The binder covers a largely helical surface, with a few adjoining loops, on the GST C-terminal domain of the stringent starvation protein A homolog from Histophilus somni.

Target: YPVSRGKSRLLMLRIEQDWYPVLEKAEKGSESERAIALKQLKEEILAIAPVFSQSLYFMSEEFRLVDCYIAPLLWRMQQLGVVFTGTGSKAIKSYMERVFQRDSFLQSVGEMTPKNLMEDK

Starting nanobody (VHH): QVQLVETGGGLVQPGGSLRLSCAASGFPVRNFFMGWARQVPGKGLEWVSRILPFGGTKYQDSVKGRFTISRDNAKSTVYLQMNSLKPEDTAVYYCAKFSMVGRGIEVLWGQGTQVTVSS

Modelled complex:
């Protein structure tokens, strides 16, 4: 799927260079800095909302590397209280539900066993 | 300080019901993926149920139709309603909070509450 591959690489660069730094400002900033950063991210992601509804995964019917870039960003935004509303929000929410409940995604991005370690010393 | 405290376990006869509560403090429970797991005697830890911030739920096959996970955001509490309990449900039940840190998942566990289903 050569055309989608080129578009995926460009978007991964945008996500890494443009979106993750704004997310980090939101996480590290004051309440007002967080609000500004999250509003910017929400608006930019909603602007591409149709992409989330065209396929099962981001720009593809298969889970791919680009999903490993966008899905953790969406999750971290949600941890900061972002609620997607308005036109296109259902597509984004459906994408998050599909990806966040994948067993392979959960296994590939984190540890599923207790870390507070009731028996580890 | 971020903390999860489970309550509501106990001894119950087969066919009975229990409602487990997971009181969360130090974070807004509405923003996080939450769940329940159980440590079955002689077996490892297994997932029972999970709930997303926007309401999607998932259940282990053996508990579907009998167990219901829910959340009260105003009380910062996650519940597991357990109906039609069987001896196989005997376990220590743990509440879990999932966090995305960087691009990895971290899980915070509570201390657990014992559920015993026996005649």
């Amino acid at each position: 799927y050569p055309v989608s591959r080129g578009k995926s690489r460009l978007l991964m660069l945008r996500i890494e260079q443009d979106w993750y730094p704004v997310l980090e400002k939101a996480e590290k900033g004051s309440e007002s800095e967080r609000a500004i950063a999250l509003k910017q991210l929400k608006e930019e992601i909603l602007a591409i909302a149709p992409v989330f509804s065209q396929s099962l995964y981001f720009m593809s019917e298969e889970f791919r590397l680009v999903d490993c870039y966008i899905a953790p960003l969406l999750w971290r935004m949600q941890q900061l209280g972002v609620v997607f509303t308005g036109t296109g929000s259902k597509a984004i929410k459906s994408y998050m539900e599909r990806v966040f409940q994948r067993d392979s995604f959960l296994q590939s991005v984190g540890e599923m066993t207790p870390k507070n370690l009731m028996e580890d010393k | 300080q971020v903390q999860l405290v489970e309550t509501g376990g106990g001894l119950v006869q087969p066919g009975g019901s229990l409602r487990l509560s997971c009181a969360a403090s130090g974070f807004p429970v509405r923003n996080f993926f939450m769940g329940w797991a159980r440590q079955v005697p002689g077996k490892g830890l297994e997932w029972v149920s999970r709930i997303l911030p926007f309401g999607g739920t998932k259940y282990q096959d053996s508990v579907k139709g009998r167990f219901t996970i829910s959340r009260d955001n105003a009380k910062s509490t996650v519940y597991l309603q357990m109906n039609s309990l069987k001896p196989e449900d005997t376990a220590v039940y743990y509440c879990a909070k999932f966090s995305m840190v960087g691009r990895g998942i971290e899980v915070l566990w509570g201390q657990g509450t014992q559920v015993t289903v026996s005649s």

Every structure and outcome here comes from computation, and none from an assay. Numbering runs sequentially along each chain, not by an antibody scheme. Each design makes replacements in the parent, meaning the best binder so far, and is compared with it.

## Design 1: L52I

L52, in the binder's CDR2, rests against target E97, F100 and Q101. Is there reason to worry that L52I harms binding?

Result: No, it is predicted to leave binding about the same, and the parent stays. Isoleucine keeps target E97 and Q101 but loses F100, suggesting that this particular contact is dispensable.

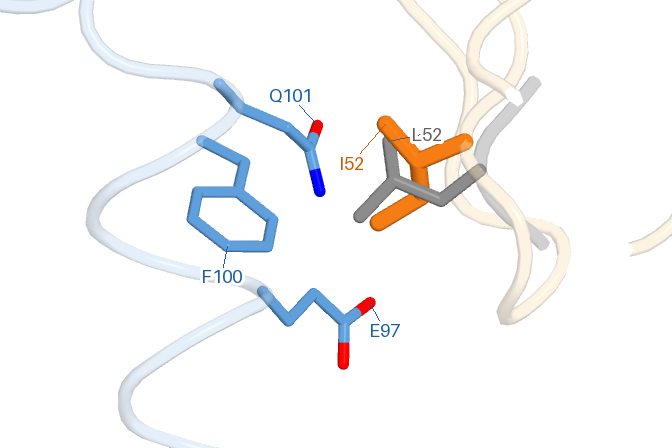
L52I beside target E97, F100 and Q101, with the old side chain gray, the new one orange and target residues blue. Only one of the repeated predictions is pictured each time, with dashes for its possible hydrogen bonds; only those that persist from model to model count as bonds in the text.

## Design 2: N31Q and G56R

N31 in CDR1 lies against target Q79 and hydrogen-bonds to its backbone, while G56 in CDR2 only grazes target E97 and Q101. Do N31Q and G56R together improve affinity?

Result: No, predicted affinity drops, and neither is kept. Glutamine retains the hydrogen bond but leans on target G81, and arginine forms a salt bridge with target E97 and touches Q101. These contacts do not explain the loss, and neither replacement can be blamed alone.

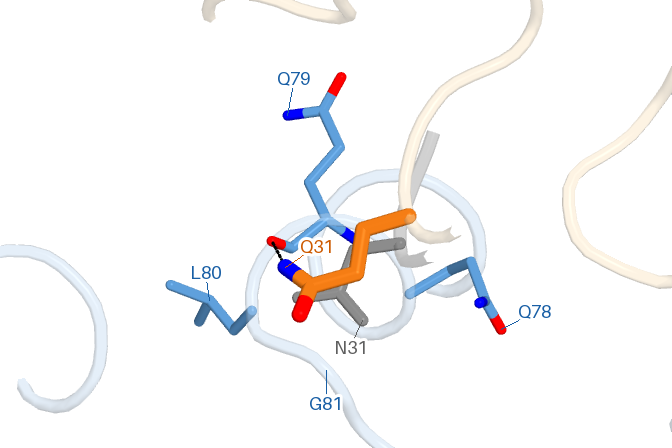
N31Q with target Q78, Q79, L80 and G81.

## Design 3: R103A

R103 in CDR3 forms a salt bridge with target E16 and lies along Y20 and P72. In what direction, if any, does R103A move binding?

Result: Downward, by prediction, so arginine stays. Alanine makes no lasting target contact, and binder L45 and I105 lose touch with target P114 and L106, respectively. A methyl group probably lacks both the reach and the charge this patch calls for.

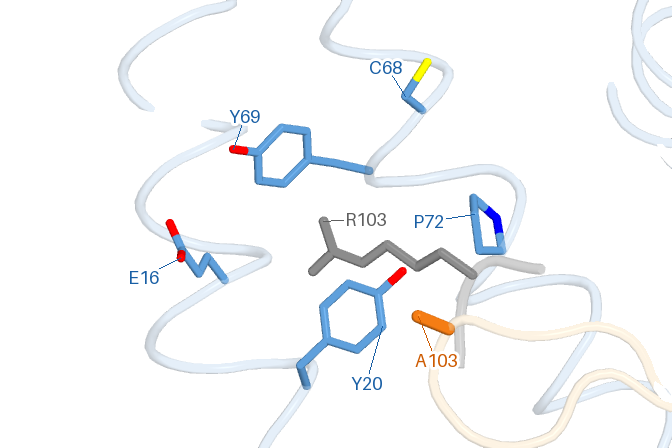
R103A with target E16, Y20, Y69 and P72.

## Design 4: F98R

F98 in CDR3 sits against target M112. What happens to affinity when F98R is introduced?

Result: Computed affinity falls sharply, and the parent stands. The variant cannot be placed reliably on the target, so its contacts are unknown. A plausible cause is the cost of burying a charge in hydrophobic surroundings.

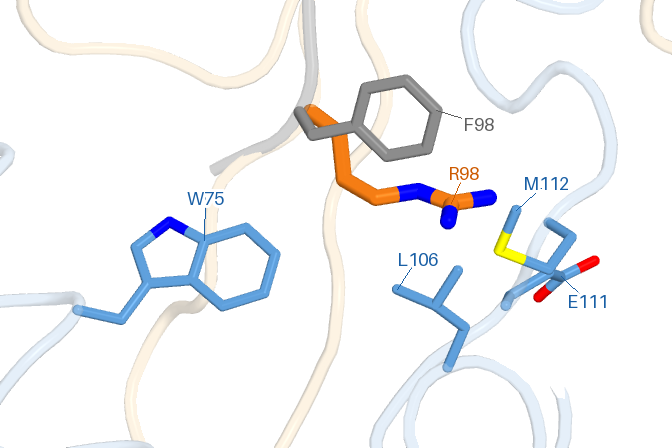
F98R laid onto the parent's pose, near target W75, L106, E111 and M112.

## Design 5: N31D

The amide of binder N31 can donate a hydrogen bond, and it bonds to the backbone of target Q79. After N31D, how well does the nanobody bind?

Result: Less well than before, according to the prediction, so N31 remains. Aspartate loses the contacts with target Q79 and bonds to Q78 through its own backbone. Binder F33 and F54 gain contacts with target L106 and K93, respectively, but these apparently do not make up for a side chain that can no longer act as a donor.

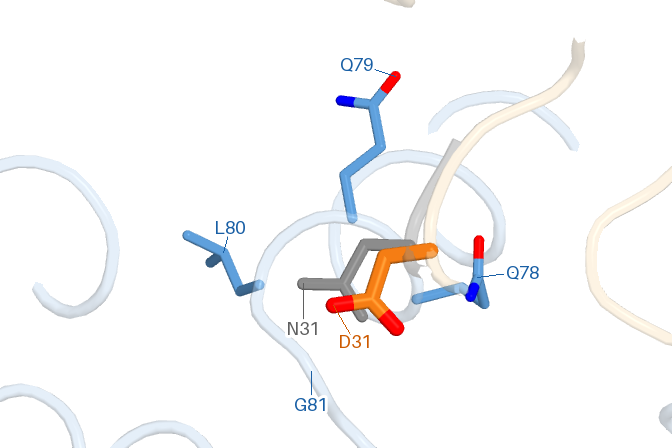
N31D near target Q78, Q79, L80 and G81.

## Design 6: G104R

G104 in CDR3 makes only glancing contact with target V109 and G110. Is the G104R variant a stronger binder than the parent, or a weaker one?

Result: A stronger binder, as modelled, and it becomes the parent. Arginine settles against target V109. No salt bridge appears, so the gain may come from the hydrocarbon part of its side chain covering the valine.

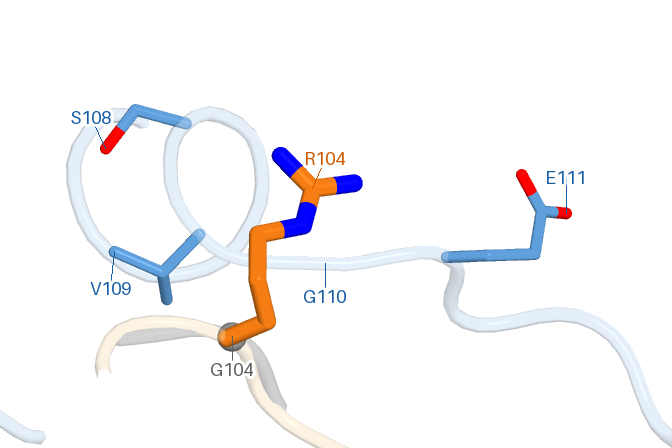
G104R with target S108, V109, G110 and E111.

## Design 7: L52G and P53F

In CDR2, L52 contacts target E97, F100 and Q101, and P53 contacts target Q78. Should we fear that L52G with P53F will spoil binding?

Result: No, the pair is expected to enhance it, and both are carried forward. Glycine only skims target Q101, while phenylalanine meets W75, Q78 and F100. Binder F33 gains contact with target Q101, binder G56 makes a backbone hydrogen bond to that same residue, and binder F54 reaches target K93. The new ring plausibly fills an aromatic patch while glycine makes room, but neither replacement is tested alone.

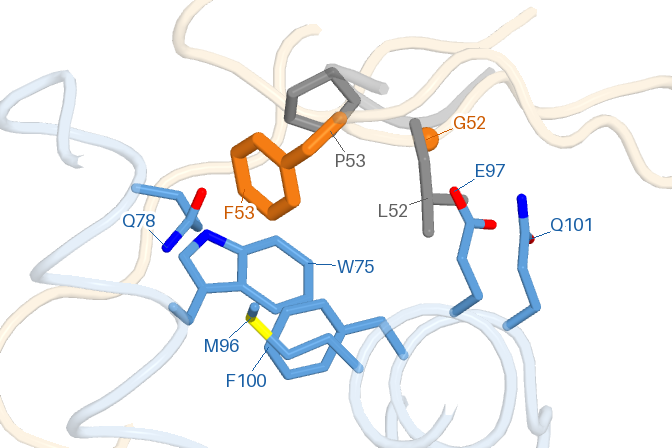
L52G and P53F with target W75, Q78, E97, F100 and Q101.

## Design 8: F54Y

F54 in CDR2 now lies across target K93, M96 and E97. Does F54Y improve affinity?

Result: No, predicted affinity is steady, and F54 is retained. Tyrosine keeps target K93 and M96, trades E97 for Q78, and hydrogen-bonds to the latter. The new bond may simply repay the cost of taking the hydroxyl out of water.

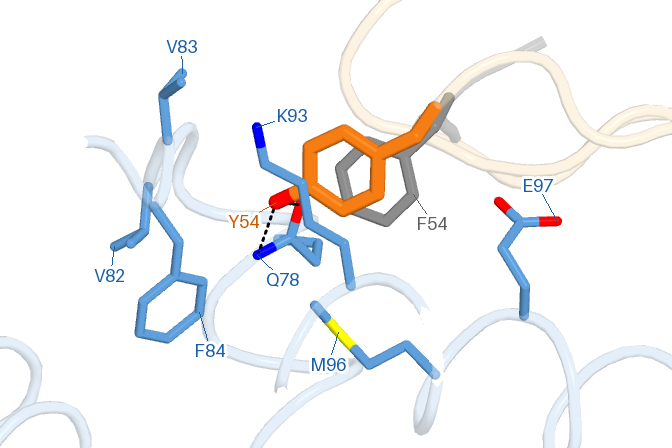
F54Y with target Q78, K93, M96 and E97.

## Design 9: F98Y

In the current parent, F98 of CDR3 leans on target W75. Which way, if either, does F98Y shift binding?

Result: Neither way; modelled binding stays put, as does the parent. Tyrosine also meets target W75, so the site seems to accept another uncharged ring without profiting from its hydroxyl.

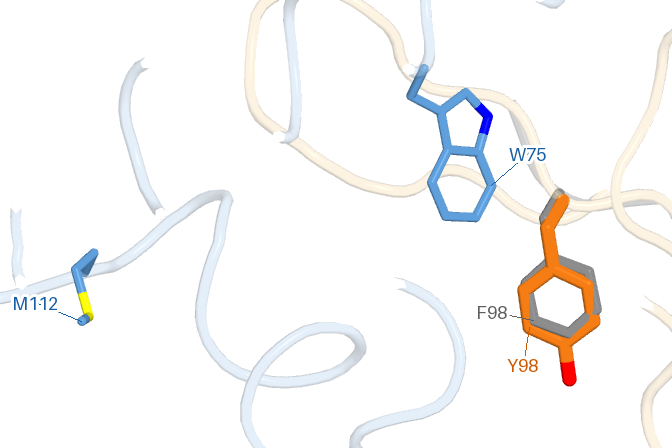
F98Y beside target W75 and M112.

## Design 10: T57D

T57 in CDR2 just brushes target Q101. What does T57D do to affinity?

Result: Computed affinity holds steady, and the replacement is not adopted. Aspartate has the same faint contact with target Q101, probably too peripheral for the added charge to matter.

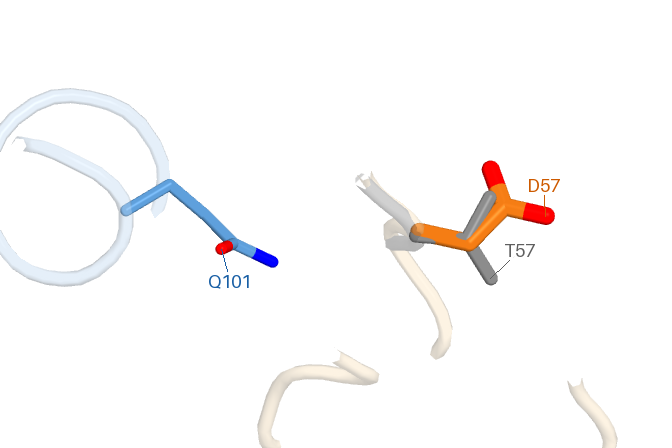
T57D beside target Q101.

## Design 11: G102P

The backbone of G102 in CDR3 hydrogen-bonds to target R76. How well does the nanobody bind after G102P?

Result: It is predicted to bind less well, so glycine stays. Proline touches target R76 without the hydrogen bond, and neighbouring binder R103 loses its salt bridge to target E16 and its contacts with Y20 and P72. Proline restricts the backbone and has no amide hydrogen, so it likely reshapes this part of the loop.

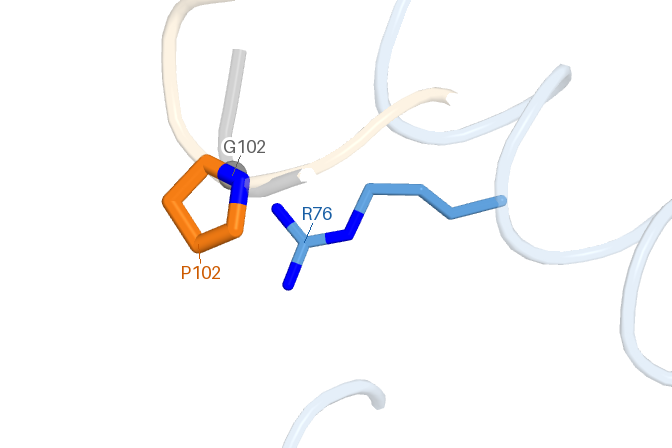
G102P beside target R76.

## Design 12: M100N and V107F

In CDR3, M100 nestles among target P72, W75, R76 and F105, with a backbone hydrogen bond to Q79. Binder V107, in the same loop, touches target M112. Do M100N and V107F together give a stronger binder or a weaker one?

Result: A far weaker one, by prediction, and both are dropped. Asparagine keeps methionine's contacts except for target F105, and phenylalanine still meets target M112. So small a change in contacts hardly explains the size of the loss. A polar amide in a hydrophobic pocket, crowding by the larger ring, or both could be responsible.

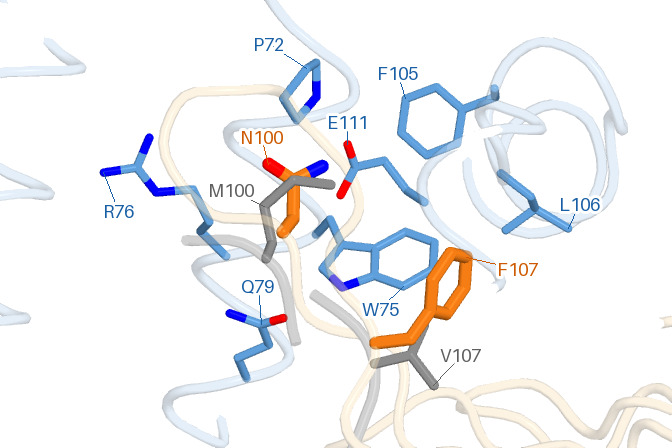
M100N and V107F with target P72, W75, R76, Q79 and F105.

## Design 13: I105V

I105 in CDR3 contacts target W75, L106 and V109, and its backbone hydrogen-bonds to that of V109. Is I105V cause for concern?

Result: No, predicted binding is essentially unchanged, and I105 is kept. Valine still touches target L106 and V109 but loses W75 and the hydrogen bond, and binder N31 no longer rests against target Q79. The remaining hydrophobic contact seems to suffice.

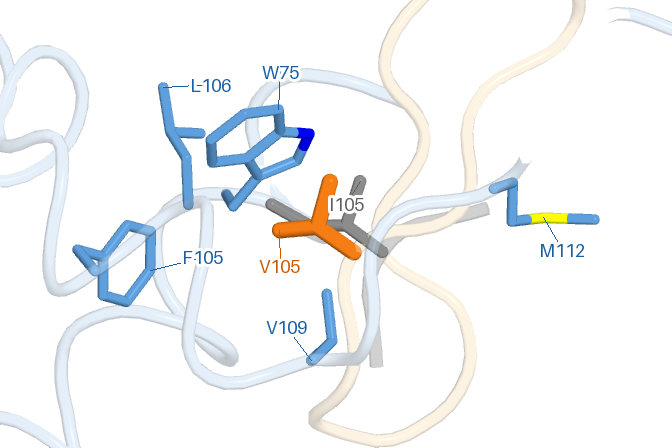
I105V with target W75, L106 and V109.

## Design 14: F98L

The ring of binder F98 rests against target W75. Does F98L raise affinity?

Result: Yes, predicted affinity improves, and this design becomes the parent. Leucine only grazes target W75 and Q79, while binder M100 gains contact with target V109 and binder I105 loses target L106. Leucine's own contacts do not explain the gain; a smaller hydrophobic side chain may let CDR3 settle more favorably.

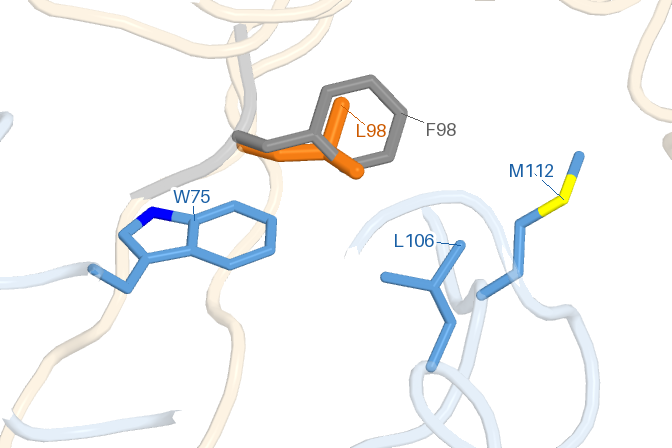
F98L with target W75, L106 and M112.

## Design 15: F33I

F33 in CDR1 touches target W75, F100 and Q101. In what direction, if any, does F33I take binding?

Result: In no clear direction, as computed, so the parent stays. Isoleucine retains only target W75, which suggests that the ring's other contacts add little here.

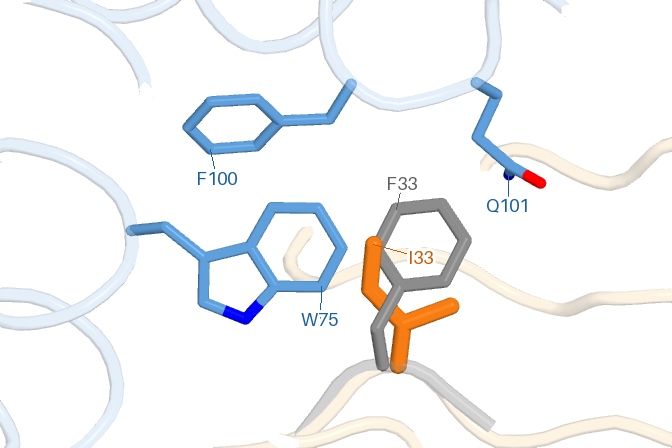
F33I with target W75, F100 and Q101.

## Design 16: F33Y

F33Y adds a hydroxyl to the same CDR1 ring that meets target W75, F100 and Q101. What happens to affinity?

Result: Predicted affinity holds level, and F33 remains. Tyrosine keeps target W75 and F100 but not Q101, which also loses a hydrogen bond from binder R50. Every residue tried here touches target W75, and that may be all the position needs.

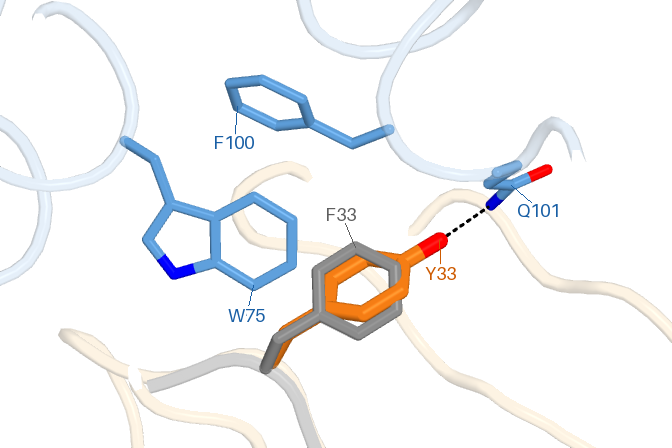
F33Y with target W75, F100 and Q101.

## What does this target want from a binder?

The best overall is design 14, which carries L52G, P53F, F98L and G104R. It is predicted to bind far better than the starting nanobody, and its interface is modelled with confidence.

Final sequence: QVQLVETGGGLVQPGGSLRLSCAASGFPVRNFFMGWARQVPGKGLEWVSRIGFFGGTKYQDSVKGRFTISRDNAKSTVYLQMNSLKPEDTAVYYCAKLSMVGRRIEVLWGQGTQVTVSS

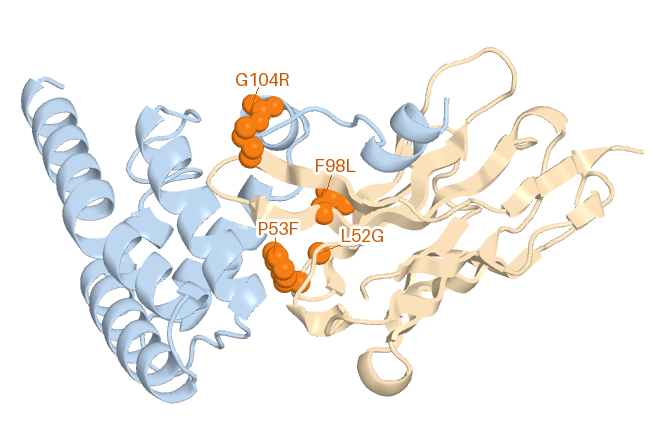
The whole final complex, with the target pale blue, the binder pale orange and side chains that differ from the start as orange spheres.

The predictions favor hydrophobic cover around target W75, F100 and V109, supplied by binder F33, F53, M100 and I105. Phenylalanine at binder position 53 is supported only together with glycine at 52. Binder position 98 does best with leucine and tolerates phenylalanine or tyrosine. Arginine is favored over glycine at binder position 104, although its contact with target V109 is not a steady feature of the final complex.

Around this core, the predictions favor keeping specific polar contacts: binder N31 with the backbone of target Q79, binder G102 with target R76, and the long, positive R103 of the binder with target E16. Binder R50 and K58 also form salt bridges with target D103, though neither is varied. There is latitude, without predicted gain, for F33I, F33Y, F54Y, T57D and I105V.

On the binder, the predictions argue against arginine at 98, aspartate at 31, proline at 102 and alanine at 103. They also disfavor N31Q combined with G56R and, more strongly, M100N combined with V107F.